# Editing a nanobody against UDP-N-acetylmuramate-alanine ligase

The target was UDP-N-acetylmuramate-alanine ligase from Bacteroidales, possibly a single domain of the enzyme.

Target sequence: MMNIETIESVYFVGAGGIGMSALVRYFLSKGKTVAGYDRTATPLTEELIAEGAQIHYEENVDLIPQACRNKKSTLVVLTPAVPEDHAELTYFRSNGFEIQKRAQVLGTITHSSKALCVQVHTERPPLRAWLRIYCISRM

Starting nanobody, numbered sequentially rather than by an antibody scheme: QVQLQESGGGLVEAGGSLRLSCLGSGLTVSTPWMGWFRQAPGKEREFVASIRERGGTTNYADSVKGRFTISRDNAKNTVYLQMSSLKPEDTAVYYCAGYDSYYRRVWGQGTQVTVSS

Predicted complex (target, then binder):
């Protein structure tokens, strides 16, 4: 399992959900390269692009940024809604990338930061989500 | 090899103004996205402002809308953050961010902005 410190890039196969947007923002805040695919442009995905994420809306392996093609430093995050035969997912699986679902990613964040929990916050309007990390480092 | 260097930080009284600059060096190709983040003591780094599409599209965090203006001079390969009506809660290290030619995230070293009450 990858450690947050060794991750340089995070690639989202399905970037557009409210819970996924919190993870996108977290990794952007940690200085990571963040890119992804989503089926549909939405106000949420456009906000993430404005914040520095590199999201494209066409299923196309050629659109995966060069920075996300090193399996030793790239974490792939998968949403359950993505079809099993998605071309980009197939690329990452066949090339041996570390692929995690949202709950696994939250576990990775918790483990790496010695946190008690990671909480997703949402705020109306504009709709926003971010992670709040509760650490036990005082202990 | 892209490198980013911030300047223009300092100490300012509440209500005052500062202009931050971010100079890109080592670039032969303009990045399509550049932005500013900030990190206050004990907090995570947060998005402040971005500019893309060669300066045609700007975005701001709600906490700075109407007070901060991002701009870029493509000829000088420089991005600016004009900060006005500064508040003590704007106190932070401000980081410039962009991408290299391989679309990897790059950061500057940061510049301290301190707003006294």
């Amino acid at each position: 399992m990858m450690n947050i410190e060794t991750i340089e890039s995070v690639y989202f196969v399905g970037a557009g959900g409210i819970g996924m947007s919190a993870l996108v923002r977290y990794f952007l805040s940690k200085g990571k390269t963040v890119a992804g695919y989503d089926r549909t442009a939405t106000p949420l995905t456009e906000e993430l692009i404005a914040e520095g994420a590199q999201i494209h809306y066409e299923e196309n392996v050629d659109l995966i940024p060069q920075a996300c093609r090193n399996k030793k430093s790239t974490l792939v995050v998968l949403t359950p809604a993505v079809p099993e035969d998605h071309a980009e997912l197939t690329y990452f699986r066949s090339n041996g990338f570390e692929i995690q679902k949202r709950a696994q990613v939250l576990g990775t964040i918790t483990h790496s930061s010695k946190a008690l929990c990671v909480q997703v916050h949402t705020e109306r309007p504009p709709l926003r989500a971010w992670l709040r990390i509760y650490c036990i480092s005082r202990m | 090899q892209v490198q980013l260097q911030e300047s223009g930080g300092g100490l300012v009284e509440a209500g005052g103004s500062l202009r931050l600059s971010c100079l890109g060096s080592g670039l032969t190709v303009s990045t399509p996205w550049m932005g500013w983040f900030r990190q206050a003591p004990g907090k995570e780094r947060e998005f402040v402002a971005s500019i893309r599409e060669r300066g045609g599209t700007t975005n701001y965090a709600d906490s700075v809308k109407g007070r901060f203006t991002i701009s870029r001079d493509n000829a000088k390969n420089t991005v600016y953050l004009q900060m006005s009506s500064l508040k003590p809660e704007d106190t932070a290290v401000y980081y410039c961010a962009g991408y290299d030619s391989y679309y990897r995230r790059v950061w500057g070293q940061g510049t301290q902005v301190t707003v006294s009450s």

Every structure and binding outcome described here was computed, not measured in an experiment.

## Design 1: R52K

Arg52, in the binder's CDR2, formed a salt bridge with Glu46 on a target helix. The R52K change seemed to hurt predicted binding badly. The complex could no longer be modelled with confidence. Lysine kept the positive charge, so arginine's longer reach or its broad, flat guanidinium group probably mattered as well.

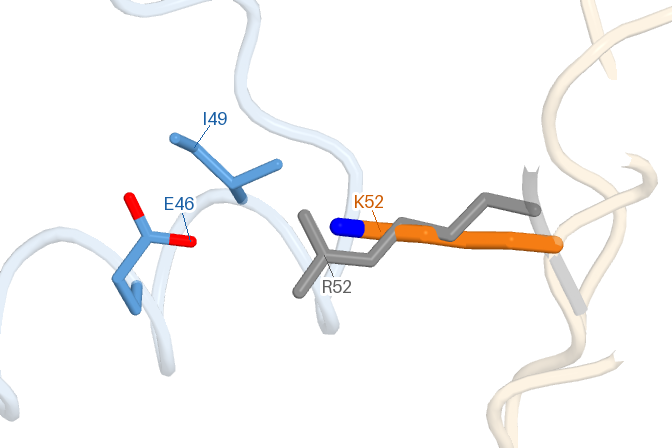
R52K near target Glu46 and Ile49, with the old side chain in gray, the new one in orange and target residues in blue. Throughout, dashed lines are the polar contacts of just the one model drawn; a bond that most other predictions lack is treated as absent in the text.

## Design 2: T28D/R52Q/R104N

In the binder, Thr28 of CDR1 had no lasting target contact, Arg52 paired with target Glu46, and Arg104 of CDR3 lay against target Ala67. Introducing T28D/R52Q/R104N sharply lowered predicted affinity. No reliable binding arrangement emerged. Losing Arg52 was a plausible cause, given design 1, but the three edits could not be separated.

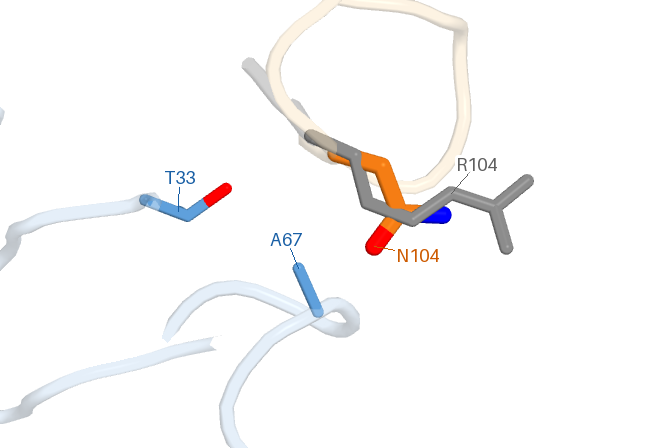
The R104N edit with target Thr33 and Ala67.

## Design 3: Y102D

The binder's Tyr102, in CDR3, rested against Gln66 in a target loop. With Y102D, predicted affinity improved over the starting design. Asp102 kept that contact and added a main-chain hydrogen bond to the backbone of target Ala67. Because the new bond did not involve the carboxylate, the smaller residue may simply have let the two loops settle closer together. This became the working design.

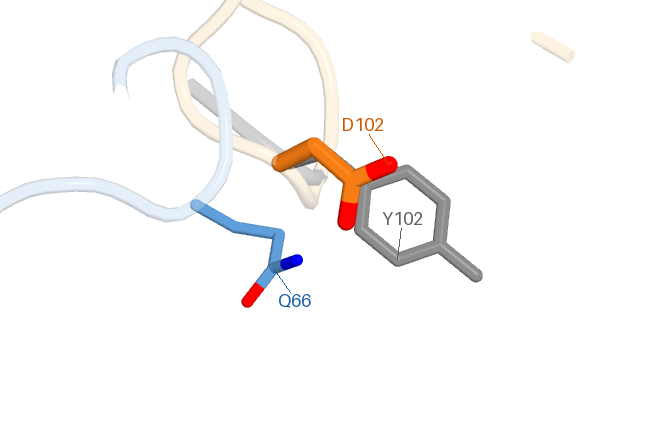
Y102D beside target Gln66.

## Design 4: Y99E

Tyr99, in the binder's CDR3, hydrogen-bonded to the backbone of target Gly52 and leaned on target Gln54. The Y99E form was predicted to perform far worse than the working design. Its placement on the target was uncertain. A carboxylate cannot donate a hydrogen bond as tyrosine's hydroxyl can, and partly burying its charge here may have been costly.

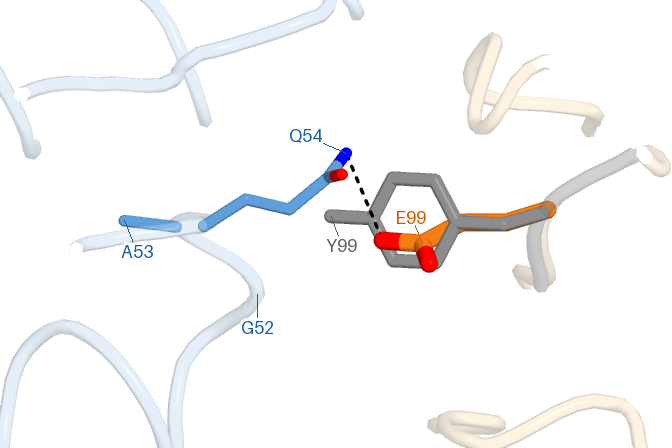
Y99E with target Gly52, Ala53 and Gln54.

## Design 5: S50Y

The binder's Ser50, in CDR2, hydrogen-bonded to the backbone of Ala50 on the target helix. In the prediction, S50Y appeared to compromise binding severely. The model gave no dependable complex. Tyrosine also carries a hydroxyl, but at the far end of a ring, where it probably could not reproduce serine's close-range bond.

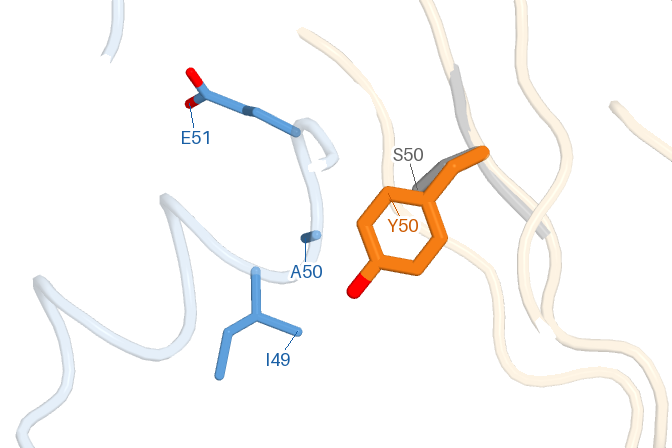
S50Y laid onto the earlier design's pose, with target Ile49, Ala50 and Glu51.

## Design 6: D102Y/Y103D/R105G

These edits all fell in the binder's CDR3, where Asp102 touched target Gln66 and Ala67. Tyr103 bonded through its backbone to target Gln54 and lay against that residue and target Pro65. Arg105 packed against target Thr33, bonded to it through its own backbone, and also bonded to the backbone of target Gly52.

The D102Y/Y103D/R105G variant was predicted to be a much poorer binder than the working design. It found no well-defined position on the target. Reversing design 3 while removing two large contacting side chains probably left the loop with little support, though no single edit could be blamed.

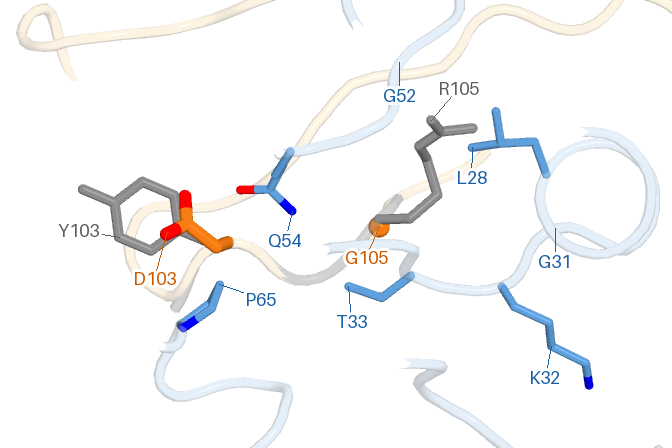
Y103D and R105G laid onto the earlier design's pose, with target Leu28, Gly31, Lys32, Thr33, Gly52, Gln54 and Pro65.

## Design 7: N59R

Asn59, in the binder's CDR2, sat against target Ala50. The N59R change seemed to do considerable harm to predicted binding. Arg59 still touched Ala50 and formed salt bridges with target Glu47 and Glu51, but it also approached the positively charged target Arg25. Meanwhile, the binder's Trp33 lost its hydrogen bond to the backbone of target Ile49. Repulsion and a disturbed neighbor apparently outweighed the new ion pairs.

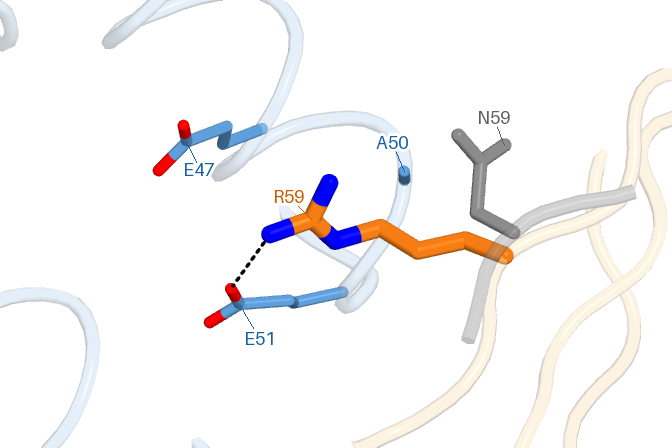
N59R with target Glu47, Ala50 and Glu51.

## Design 8: S50R

This edit replaced the binder's Ser50, the hydrogen-bond partner of the target's Ala50 backbone. Introducing S50R greatly reduced predicted affinity. No trustworthy complex resulted. Although the target helix carries several glutamates, a long, charged side chain probably could not fit where serine approached the main chain.

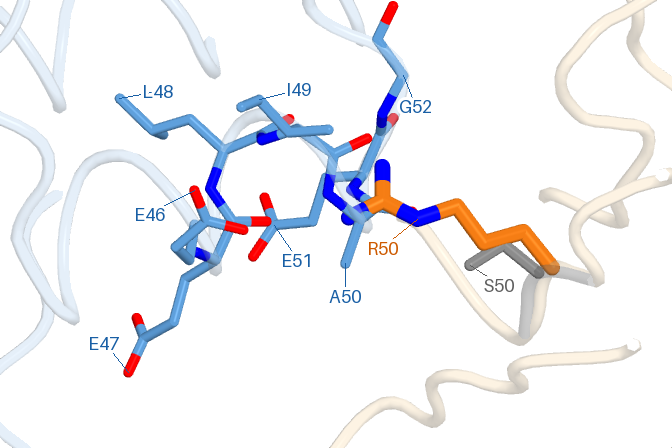
S50R laid onto the earlier design's pose, with target residues Glu46 through Gly52.

## Design 9: Y99L

The binder's Tyr99 supplied both a bond to the target's Gly52 backbone and packing against target Gln54. With Y99L, predicted affinity declined from the working design. Leu99 retained the packing but not the hydrogen bond, while the binder's Arg105 gained a contact with target Lys32. The missing bond may explain the decline, and the milder result than with glutamate suggested that an uncharged residue was easier to accommodate.

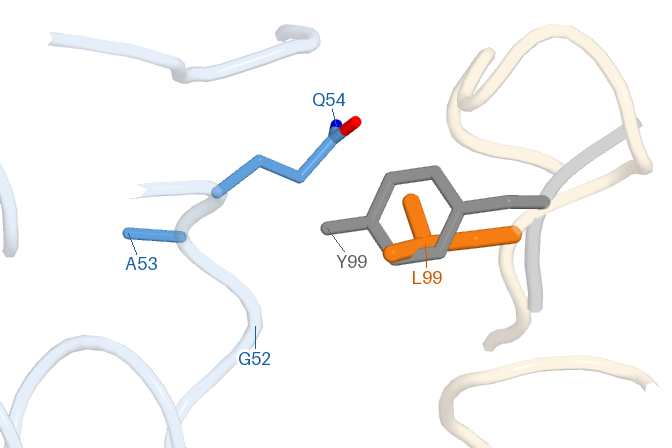
Y99L with target Gly52, Ala53 and Gln54.

## Design 10: Y103V

The binder's Tyr103 lay against target Gln54 and Pro65, with its backbone bonded to Gln54. The Y103V form was predicted to perform much worse than the working design. Val103 still touched both residues, but the hydrogen bond was gone. Valine branches next to the main chain, which may have shifted the loop out of bonding position.

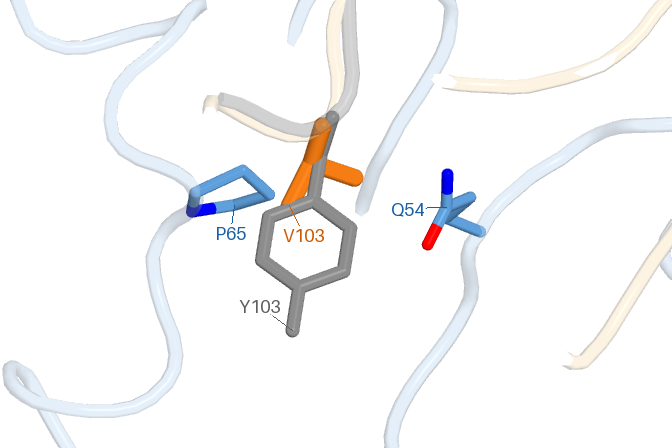
Y103V with target Gln54 and Pro65.

## Design 11: S50A

This edit removed only the hydroxyl of the binder's Ser50, which bonded to the target's Ala50 backbone. In the prediction, S50A appeared to weaken binding drastically. The binder could not be placed with confidence. Since alanine adds no bulk, crowding could not explain every result at this position, and the hydroxyl itself probably mattered.

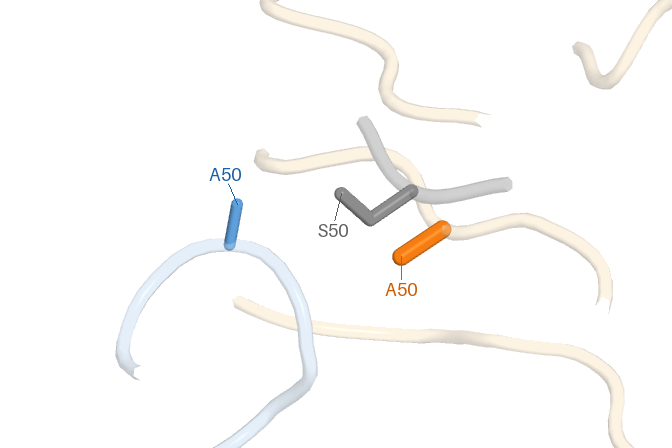
The binder's S50A edit beside target Ala50.

## Design 12: Y103N

The binder's Tyr103 contacted target Gln54 and Pro65, but hydrogen-bonded to Gln54 only through its backbone. The Y103N variant was predicted to be a better binder than the working design. Asn103 preserved these contacts and added a side-chain hydrogen bond to Gln54. Amides can both donate and accept hydrogen bonds, so asparagine probably complemented the glutamine better than the ring had. The working design now carried Y102D/Y103N.

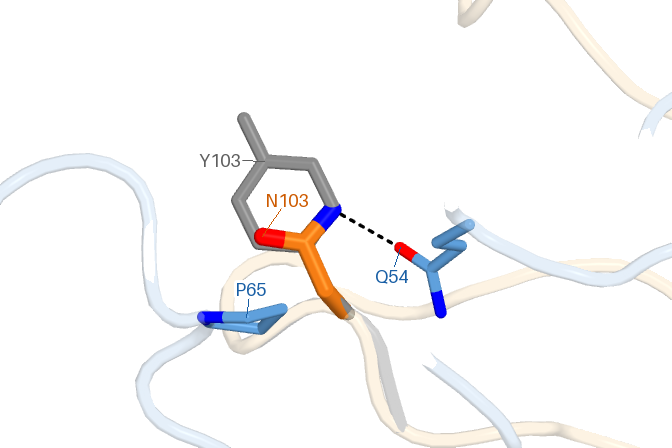
Y103N with target Gln54 and Pro65.

## Design 13: S50F

The binder's Ser50 still made its bond to the backbone of target Ala50. The S50F change seemed very damaging to predicted binding. Modelling yielded no convincing arrangement of the two proteins. Phenylalanine is bulky and has no polar group, consistent with a site that needed a short hydrogen-bond donor.

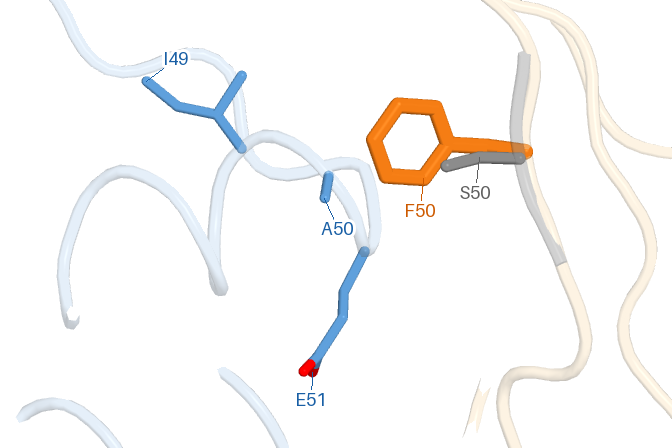
S50F laid onto the earlier design's pose, with target Ile49, Ala50 and Glu51.

## Design 14: W33Y

Trp33, in the binder's CDR1, hydrogen-bonded to the backbone of target Ile49 and Ala50 and covered target Glu51 and Gly52. Introducing W33Y lowered predicted affinity. Tyr33 touched target Ala50 and Gly52 and bonded to their backbones, but lost the Ile49 and Glu51 contacts. The binder's Arg105 also lost its bond to target Gly52. The smaller ring seemed to be only a partial substitute for the indole at the end of the helix.

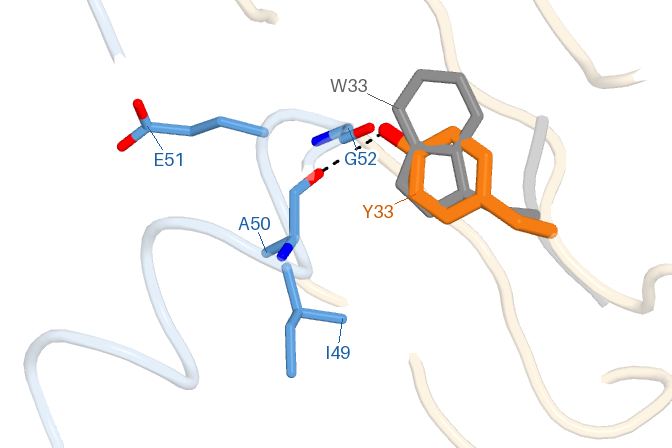
W33Y with target Ile49, Ala50, Glu51 and Gly52.

## Design 15: W33G

This edit removed the whole side chain of the binder's Trp33, which spanned target Ile49 through Gly52. With W33G, predicted affinity fell far below that of the working design. Gly33 made no persistent target contact, and the binder's Arg105 again lost its bond to target Gly52. The indole therefore probably both gripped the target and helped position CDR3.

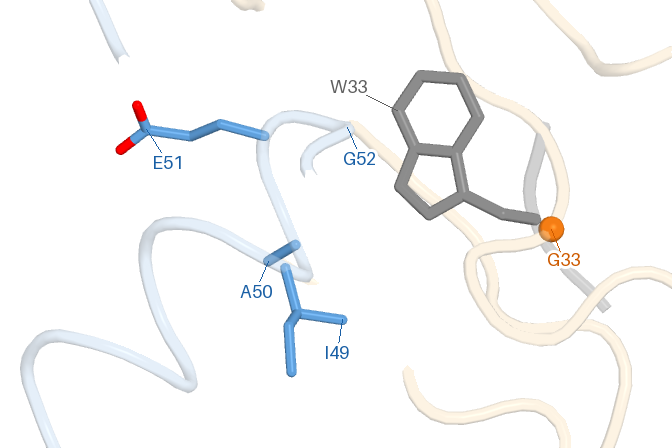
W33G with target Ile49, Ala50, Glu51 and Gly52.

## Design 16: R52W

In the working design, the binder's Arg52 now rested against target Ile49 instead of pairing with target Glu46. The R52W form was predicted to perform far worse than the working design. Trp52 also touched Ile49, so the contacts did not explain the loss.

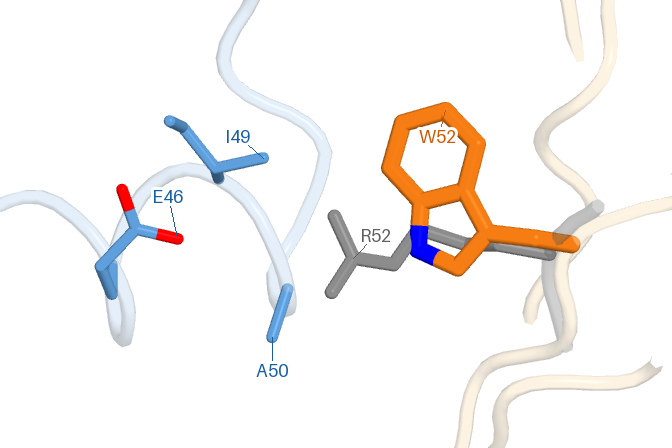
R52W with target Glu46, Ile49 and Ala50.

## Design 17: R52V

This edit shortened the binder's Arg52, which lay against target Ile49. In the prediction, R52V appeared to impair binding heavily. No reliable complex was obtained. Together with the lysine and tryptophan results, this suggested that neither charge nor hydrophobic surface alone could replace arginine's combination of reach, shape and charge.

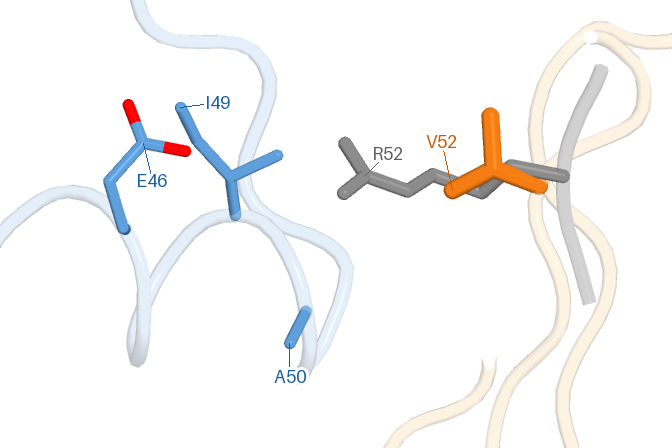
R52V with target Glu46, Ile49 and Ala50.

## Design 18: Y99T/N103R/R104Y

In the binder's CDR3, Tyr99 contacted target Gly52 and Gln54, Asn103 bonded to target Gln54 and touched target Pro65, and Arg104 lay against target Ala67. The Y99T/N103R/R104Y variant was predicted to be a better binder than the working design, and replaced it.

Thr99 only grazed target Gln54 and made no bond to target Gly52, while Tyr104 kept the contact with target Ala67. Arg103 retained the backbone and side-chain bonds to target Gln54 and the contact with target Pro65, and also hydrogen-bonded to the backbone of target Leu63. That extra reach may have offset the contacts lost at position 99, but none of these edits was tested alone.

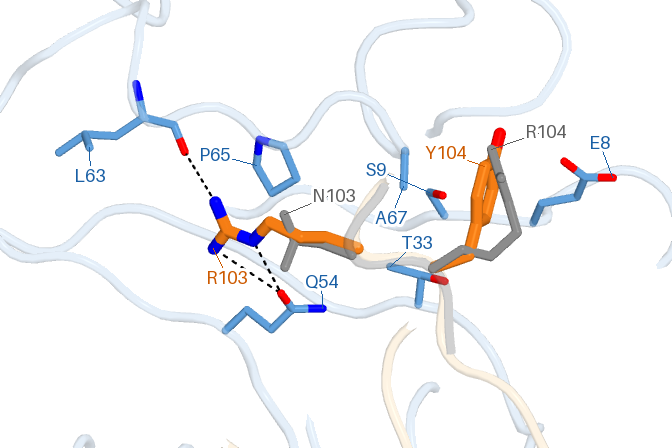
N103R and R104Y with target Glu8, Ser9, Thr33, Gln54, Leu63, Pro65 and Ala67.

## The resulting nanobody

Design 18 was the best overall, with a confidently modelled interface and far better predicted binding than the starting nanobody. It differed from the start by Y99T/Y102D/Y103R/R104Y, all in CDR3.

Final sequence: QVQLQESGGGLVEAGGSLRLSCLGSGLTVSTPWMGWFRQAPGKEREFVASIRERGGTTNYADSVKGRFTISRDNAKNTVYLQMSSLKPEDTAVYYCAGTDSDRYRVWGQGTQVTVSS

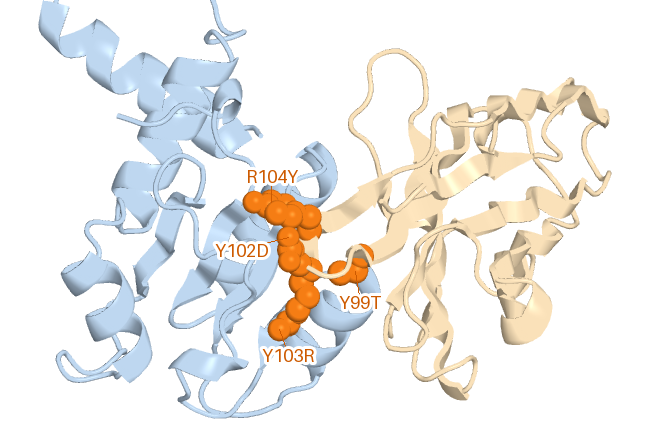
The whole final complex, with the target in pale blue, the binder in pale orange and the side chains that differ from the start as orange spheres.

## What the predictions favored

At the end of the target helix, from Ile49 to Gly52, the predictions favored the binder's original residues. These were a large indole at position 33, a short hydroxyl side chain at 50 and arginine at 52. The first two bonded to the target's backbone, and every replacement tried at the three positions was predicted to weaken binding. Binder Asn59 was preferred to arginine, whose salt bridges came with a nearby like charge.

Along target Gln54 and the stretch from Leu63 to Ala67, the predictions favored a hydrogen-bonding CDR3. Aspartate at binder position 102 allowed a backbone bond to target Ala67. Position 103 did best with asparagine or, alongside other edits, arginine, both of which bonded to target Gln54 through backbone and side chain. Position 104 met target Ala67 with either arginine or tyrosine. Position 99 preferred tyrosine to leucine or glutamate, yet accepted threonine in the final combination.

Binder Arg105 also held target Thr33 and Gly52, while the framework contributed Glu44 against target Lys30, Phe47 against target Ala50 and Glu51, and Trp107 against target Gly31. None of these was tested individually.

The predictions argued against shrinking binder Trp33, enlarging Ser50 or removing its hydroxyl, replacing Arg52, and placing glutamate at 99 or valine at 103. Overall, they favored preserving close hydrogen bonds to the target's backbone and adding further bonds from CDR3.